# Mutating a nanobody against a thioesterase domain-containing protein

Our target was a thioesterase domain-containing protein from Pezizomycotina.

Target sequence: MRRNSPIYEFLLSDILLVSASKGVVTARLPVKLCHLNSKGTLHGTVSACLTDWAGGLAIATHGREKTGVSTDIHTTFLSTAKEGDVLEIEGRTDKVGGTLAFTSVEIRKVGEDGASGVVAMGSHTKYVKQ

Starting nanobody, numbered sequentially along the chain: QVQLQESGGGLVQAGGSLRLSCTTSGLTSGIMDMSWFRQAPGEEREFVGAIILRTGYTDYADSVKGRFTISRDNAKNTFYLQMNSLKTEDTAVYYCAAVITDDDGLLRPALYWGQGTQVTVSS

Predicted structure:
């Protein structure tokens, strides 16, 4: 039976993988109406979803991603984004052990350098023991 | 399981053109985007360009923008990389990749690669 992820499909259907190496992925997501809160800025749940997704994809670059459940997802919200911005998301494995994998995620606006361009930072730990 | 197969690589003179194909097979319903990457000997794998399957939106690395075009034939489960105005610096093994949603009860994404096809651009 094929199961789809409705949350990924709703929020991340426009995400574009732009870099992948062992332990590091980079993707881009244009900010659209479905990503906004009532004030017209990026909803924090989108940043949390990206922390979830990019951490998982970074683990997948190690070739071990057959099973696994999250034990922790943490997202720190640092600045805003608005419709028309493009987010760049980097997911990185910090440690991949036999039982646990630890990842970091950084979300930035494309075209903004330095600390003011960072929209969110997060961590995502998964249980990966077979 | 998704399988990807590249074809269309070969030897071409600088300034020439070449069209690569990536045919998808197996269970393809969860594919979010398709990408082309390349790898020259002794170098890391480099992004070339990508297409979002839902919208047809494309994006390209600066080094190939204006020279390379990604397109898709939905009827054939194939996407293409049209490479024009080729330079010797474009010599590499070209890989297609697919990012999919994969819900095996764990809601995890997956990344699949093809085997690669060699492109050699001679001066």
């Amino acid at each position: 039976m094929r199961r789809n992820s409705p949350i990924y499909e709703f929020l991340l259907s426009d995400i574009l993988l732009v870099s992948a190496s062992k332990g590091v992925v980079t993707a881009r997501l244009p900010v659209k109406l479905c990503h906004l809160n009532s004030k017209g800025t990026l909803h924090g749940t989108v940043s949390a979803c990206l922390t979830d997704w990019a951490g998982g994809l970074a683990i997948a670059t190690h070739g071990r991603e057959k099973t696994g459940v999250s034990t922790d997802i943490h997202t720190t919200f640092l600045s805003t984004a608005k419709e028309g911005d493009v987010l760049e998301i980097e997911g990185r494995t910090d440690k991949v052990g036999g039982t646990l994998a630890f990842t970091s995620v950084e979300i930035r606006k494309v075209g903004e350098d330095g600390a003011s361009g960072v929209v969110a930072m997060g961590s995502h730990t998964k249980y990966v023991k077979q | 399981q998704v399988q990807l197969q590249e074809s269309g690589g070969g030897l071409v003179q600088a300034g020439g053109s070449l069209r690569l194909s990536c045919t998808t097979s197996g269970l393809t319903s969860g594919i979010m985007d398709m990408s082309w990457f390349r790898q020259a000997p002794g170098e890391e794998r480099e992004f070339v360009g990508a297409i979002i399957l839902r919208t047809g939106y494309t994006d390209y690395a600066d080094s190939v923008k204006g020279r390379f075009t990604i397109s898709r034939d939905n009827a054939k489960n194939t996407f293409y990389l049209q490479m024009n105005s080729l330079k010797t610096e474009d010599t590499a093994v070209y890989y297609c990749a697919a990012v999919i949603t994969d819900d095996d009860g764990l809601l995890r994404p997956a990344l699949y690669w093809g085997q690669g096809t060699q492109v050699t651009v001679s001066s």

Every structure and every effect on binding came from computational prediction, not from measurement.

## Trial 1: D33V and D59L

We began with D to V at position 33 in CDR1 and D to L at position 59 in CDR2. Predicted affinity worsened sharply. D33 had rested against target L16 and hydrogen-bonded to the L17 backbone, while D59 was marginal. Valine's side chain cannot make that bond, a plausible cause, but the mutant could not be placed reliably.

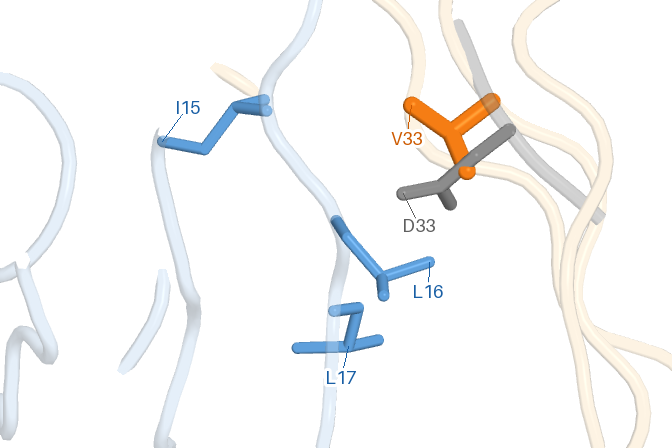
D to V at position 33, with the old side chain gray, the new one orange, and target I15, L16 and L17 blue. Here and below, any dashes link polar atoms that lie close in one sampled model; a bond that most other predictions lack is treated as absent in the text.

## Trial 2: M32Q

After M to Q at position 32 in CDR1, modelled binding was worse than that of the parent, our best design so far. Methionine had nestled against target L12 and I15. The new pose was uncertain, but a polar amide probably suited those hydrophobic neighbors poorly.

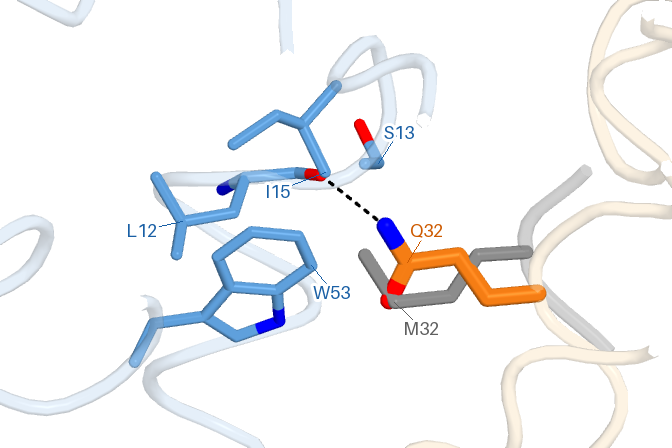
M to Q at position 32, with target L12, I15 and W53.

## Trial 3: L107R and P109V

With L to R at position 107 and P to V at position 109, both in CDR3, the nanobody ended up a stronger predicted binder and became the parent. Position 107 left target S5 and Y8 and only grazed T67. V109 kept proline's packing against target W53, G56 and L57, but lost Y8. These contacts did not explain the gain.

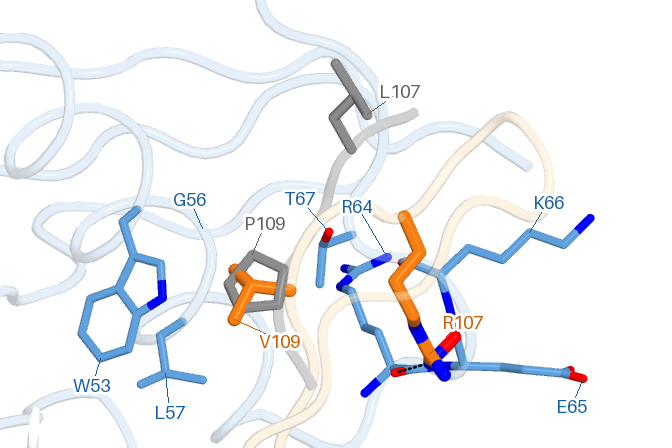
Mutations L107R and P109V, with target W53, G56, L57 and T67.

## Trial 4: M32Q

M to Q at position 32 came up again on the new parent. Predicted affinity worsened. Packing against target L12 and W53 gave way to a hydrogen bond with the L12 backbone, apparently a poor exchange for hydrophobic contact.

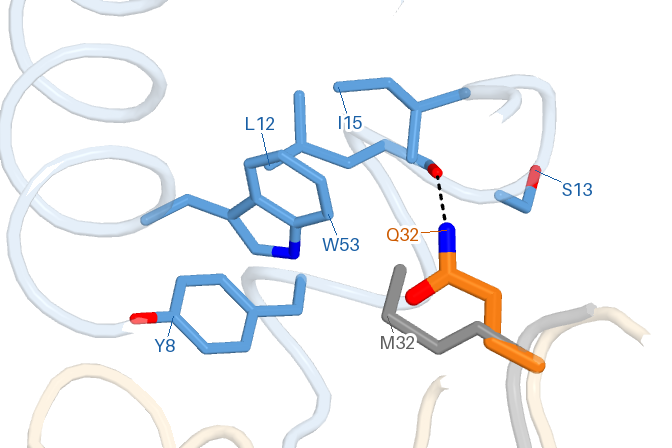
M to Q at position 32, with target Y8, L12 and W53.

## Trial 5: R54Y, V99I, L106F and V109P

After R to Y at position 54, V to I at 99, L to F at 106 and V to P at 109, computed binding fell below the parent's. In CDR3, I99 added target W53, F106 settled against V69, and P109 kept valine's partners. In CDR2, Y54 lay against target R3 and S13 but lost the S13 hydrogen bond and D14 salt bridge. No single mutation could be blamed.

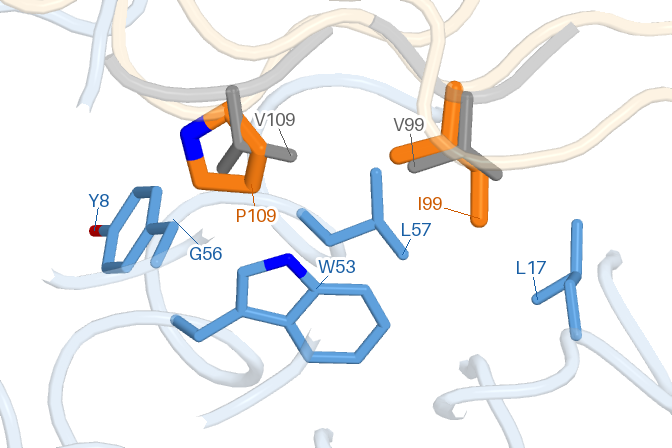
Mutations V99I and V109P, with target L17, W53 and L57.

## Trial 6: D103S

Swapping D to S at position 103 left predicted binding much like the parent's. Aspartate had brushed target R2 and R3; serine hydrogen-bonded to the R2 backbone and leaned on R3. Chain ends are often flexible, so these contacts may have been worth little. The parent stayed.

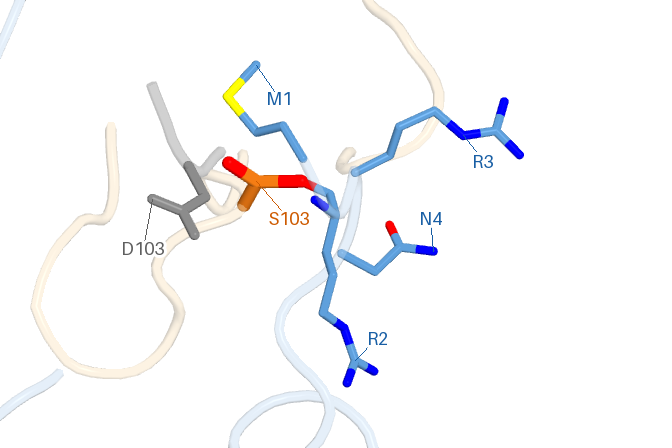
D to S at position 103, with target M1 through N4.

## Trial 7: T101V

Next came T to V at position 101. Predicted affinity was roughly maintained, and the mutation was not kept. Valine, similar in shape, preserved packing against target S5 and Y8 and added N4, suggesting that threonine's hydroxyl was dispensable.

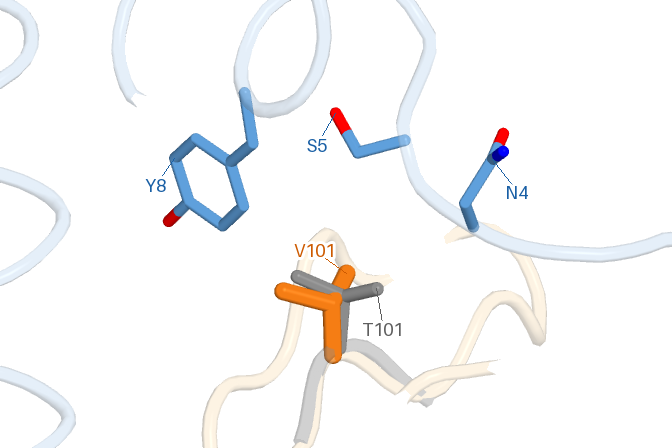
T to V at position 101, with target N4, S5 and Y8.

## Trial 8: D33Y, R54K, D102G and V109P

After D to Y at position 33, R to K at 54, D to G at 102 and V to P at 109, modelled binding was far worse than the parent's. No trustworthy pose emerged. D102 had lacked a consistent partner, whereas the others had all engaged the target. Losing D33's bond to target L17 was again a suspect, though not isolated here.

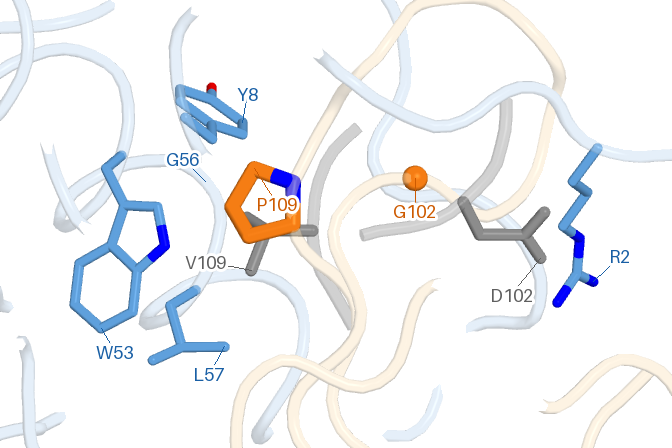
Mutations D102G and V109P, with target R2, Y8, W53 and L57.

## Trial 9: D33R

With D to R at position 33 alone, the nanobody ended up a far weaker predicted binder, with no dependable pose. Valine, tyrosine and arginine here had now all accompanied large losses. Short, acidic aspartate seemed particularly suited to accepting a hydrogen bond from the target's L17 backbone.

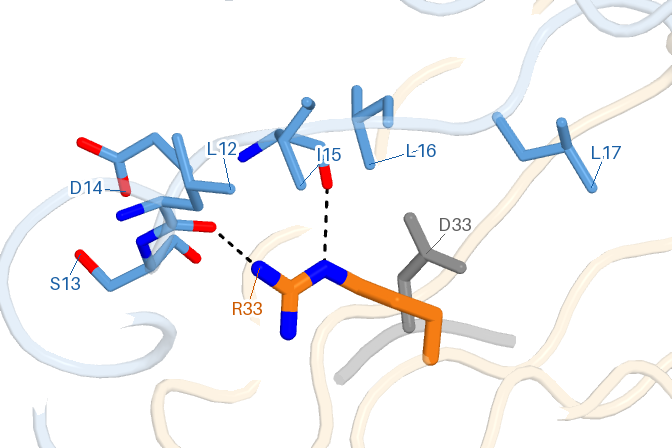
D to R at position 33, with target L12 through L17.

## Trial 10: R54S, D103S, G105P and L106Y

This trial combined R to S at position 54, D to S at 103, G to P at 105 and L to Y at 106. Predicted affinity improved, and all four were carried forward.

Where leucine had only skimmed the target, Y106 packed against K66, G68 and V69, and its backbone bonded to those of T67 and G68. S54 gave up the salt bridge to target D14 but bonded to the S13 backbone. S103 and P105 made little contact, although proline may have stiffened CDR3. The credit belonged to the group.

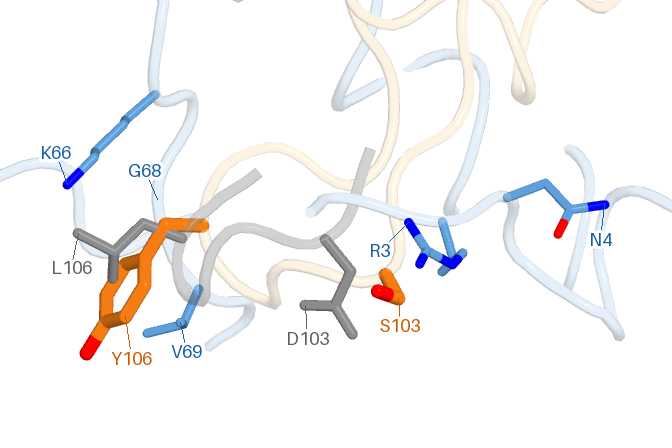
Mutations D103S and L106Y, with target R3, K66, G68 and V69.

## Trial 11: S29D and Y106E

After S to D at position 29 and Y to E at position 106, expected binding was on par with that of the parent, which we retained. E106 reproduced tyrosine's packing and backbone bonds, so the aromatic ring seemed unnecessary. Binder L27, D29 and D102 engaged target R3, while V99 lost target L57.

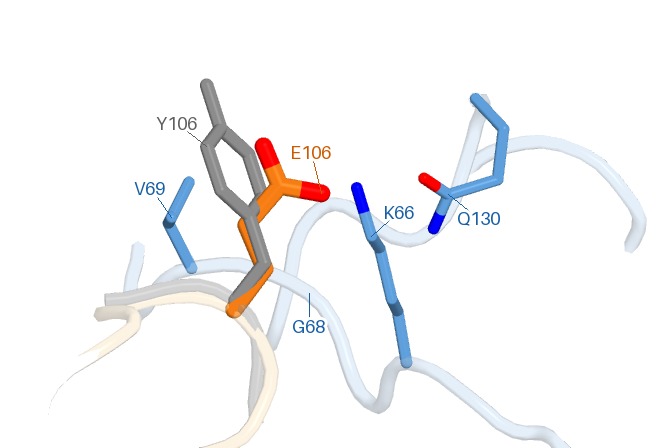
Y to E at position 106, with target K66, G68 and V69.

## Trial 12: T55K and P105T

Swapping T to K at position 55 and P to T at position 105 gave a weaker predicted binder. K55 turned a glancing contact with target D14 into a salt bridge, but approached the target's positive K32. T105 remained peripheral. Binder S54 lost its bond to target S13, and R108 its links to target D52 and S70. Charge repulsion or a looser CDR3 could have contributed.

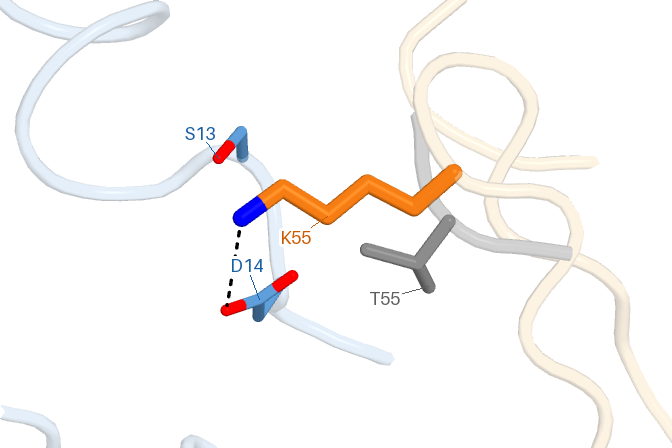
T to K at position 55, with target S13 and D14.

## Trial 13: A50G

Then came A to G at position 50 in CDR2. Computed affinity improved, giving a new parent. Removing the methyl reduced contact with target L16, while framework F47 gained packing against target L17. Binder D59 and V99 lost target L16 and L57, respectively. The surfaces may have settled differently, but the contacts offered no clear explanation.

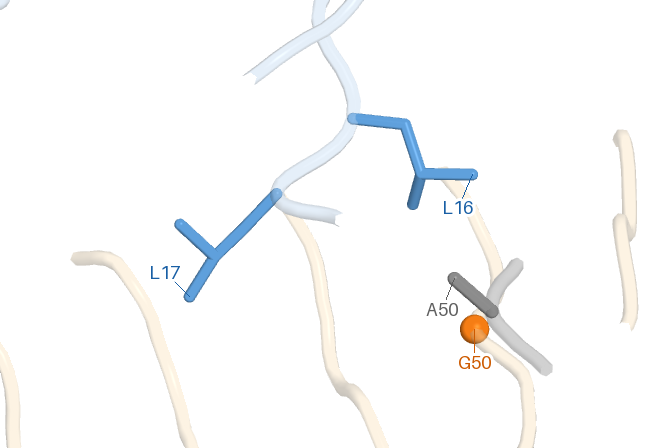
A to G at position 50, with target L16 and L17.

## Trial 14: G30S and V109Q

After G to S at position 30 and V to Q at position 109, predicted binding was worse than the parent's. Position 30 moved its hydrogen bond from target N4 to R2. Q109 kept valine's partners and added bonds to target Y8 and W53, but binder T101 lost Y8 and F47 lost target L17. Burying an amide may have cost more than those bonds returned.

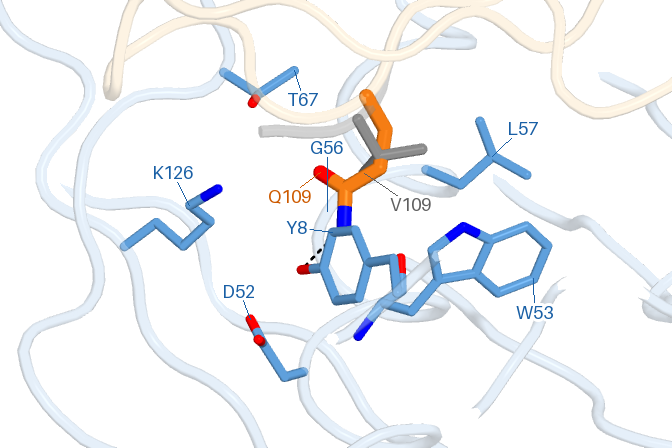
V to Q at position 109, with target Y8, W53, G56 and L57.

## Trial 15: S29Y and G50S

With S to Y at position 29 and G to S at position 50, the nanobody ended up a weaker modelled binder. Y29 spread across target M1 through R3, where serine had made little contact. S50 engaged target L16 and the L17 backbone, while binder F47 lost L17. This fitted a preference for minimal bulk at 50, without proving it.

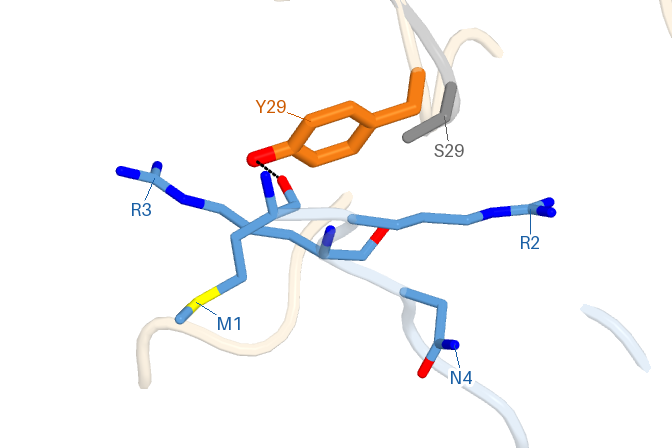
S to Y at position 29, with target M1 through N4.

## Trial 16: S29D and T55V

Here we had S to D at position 29 and T to V at position 55. Predicted affinity worsened. D29 engaged target R3, and V55, like threonine, hardly reached D14. Binder R108 lost its bond to target S70 but also escaped the like charge of K126, leaving the cause unclear.

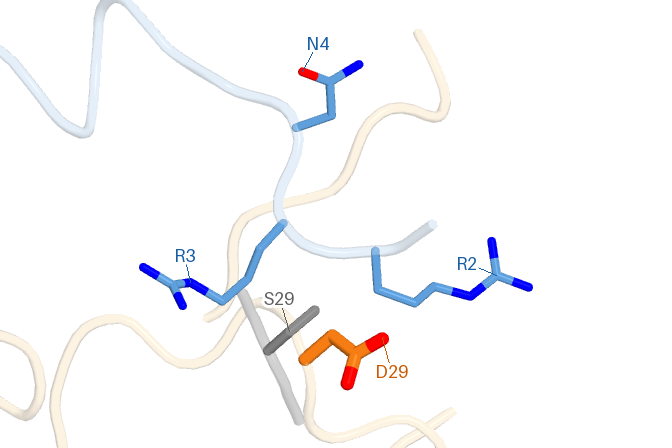
S to D at position 29, with target R2, R3 and N4.

## Trial 17: R107N and A110H

After R to N at position 107 and A to H at position 110, computed binding was better than the parent's, and both were kept. N107 traded a salt bridge with target E65 for hydrogen bonds to T67's backbone and side chain. Alanine had scarcely reached the target; H110 lay against A60, K66 and T67 and bonded to the R64 and E65 backbones. Binder D104 gained a salt bridge with target K66, while Y106 shed some packing. Together, the polar replacements seemed to suit this loop's exposed backbone.

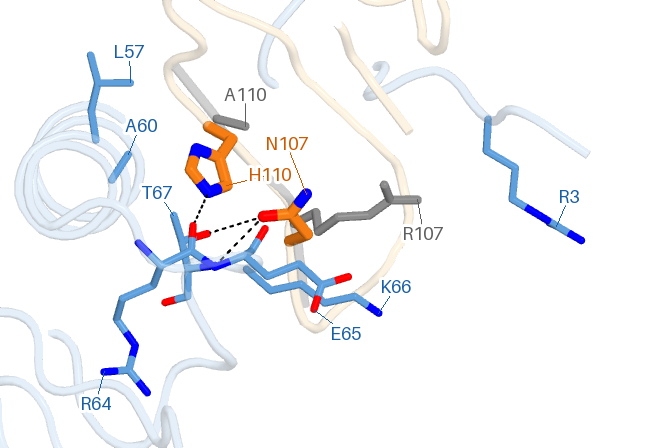
Mutations R107N and A110H, with target A60 and R64 through T67.

## The resulting design

Trial 17 gave the best design, predicted to bind far better than the start. It carried G50, S54, S103, P105, Y106, N107, V109 and H110.

Final sequence: QVQLQESGGGLVQAGGSLRLSCTTSGLTSGIMDMSWFRQAPGEEREFVGGIILSTGYTDYADSVKGRFTISRDNAKNTFYLQMNSLKTEDTAVYYCAAVITDSDPYNRVHLYWGQGTQVTVSS

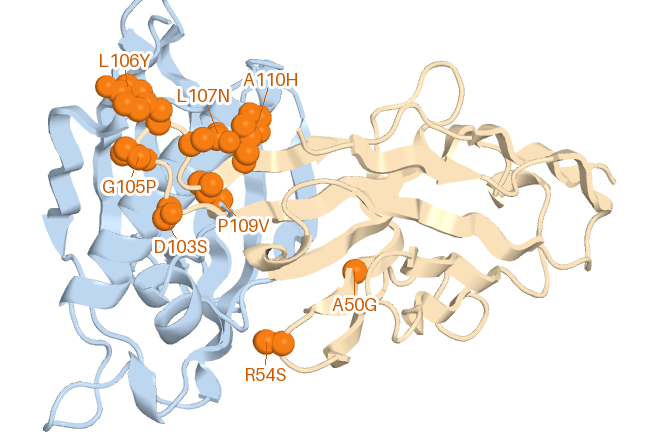
The final complex, with the target pale blue, the binder pale orange and the mutated side chains as orange spheres.

So what did this target want? The predictions favored aspartate at binder position 33, facing the target's L17 backbone, and hydrophobic M32, V99 and V109 around target W53. Framework aromatics F37, F47 and W113 covered target L17 through A20, with tiny glycine preferred at nearby position 50. Along the target's R64 to G68 loop, they favored backbone pairing from position 106 and hydrogen-bonding side chains at 107 and 110.

They argued against replacing D33 or putting glutamine at 32, and less certainly at 109. Extra contacts with the target's N-terminus brought no predicted gain.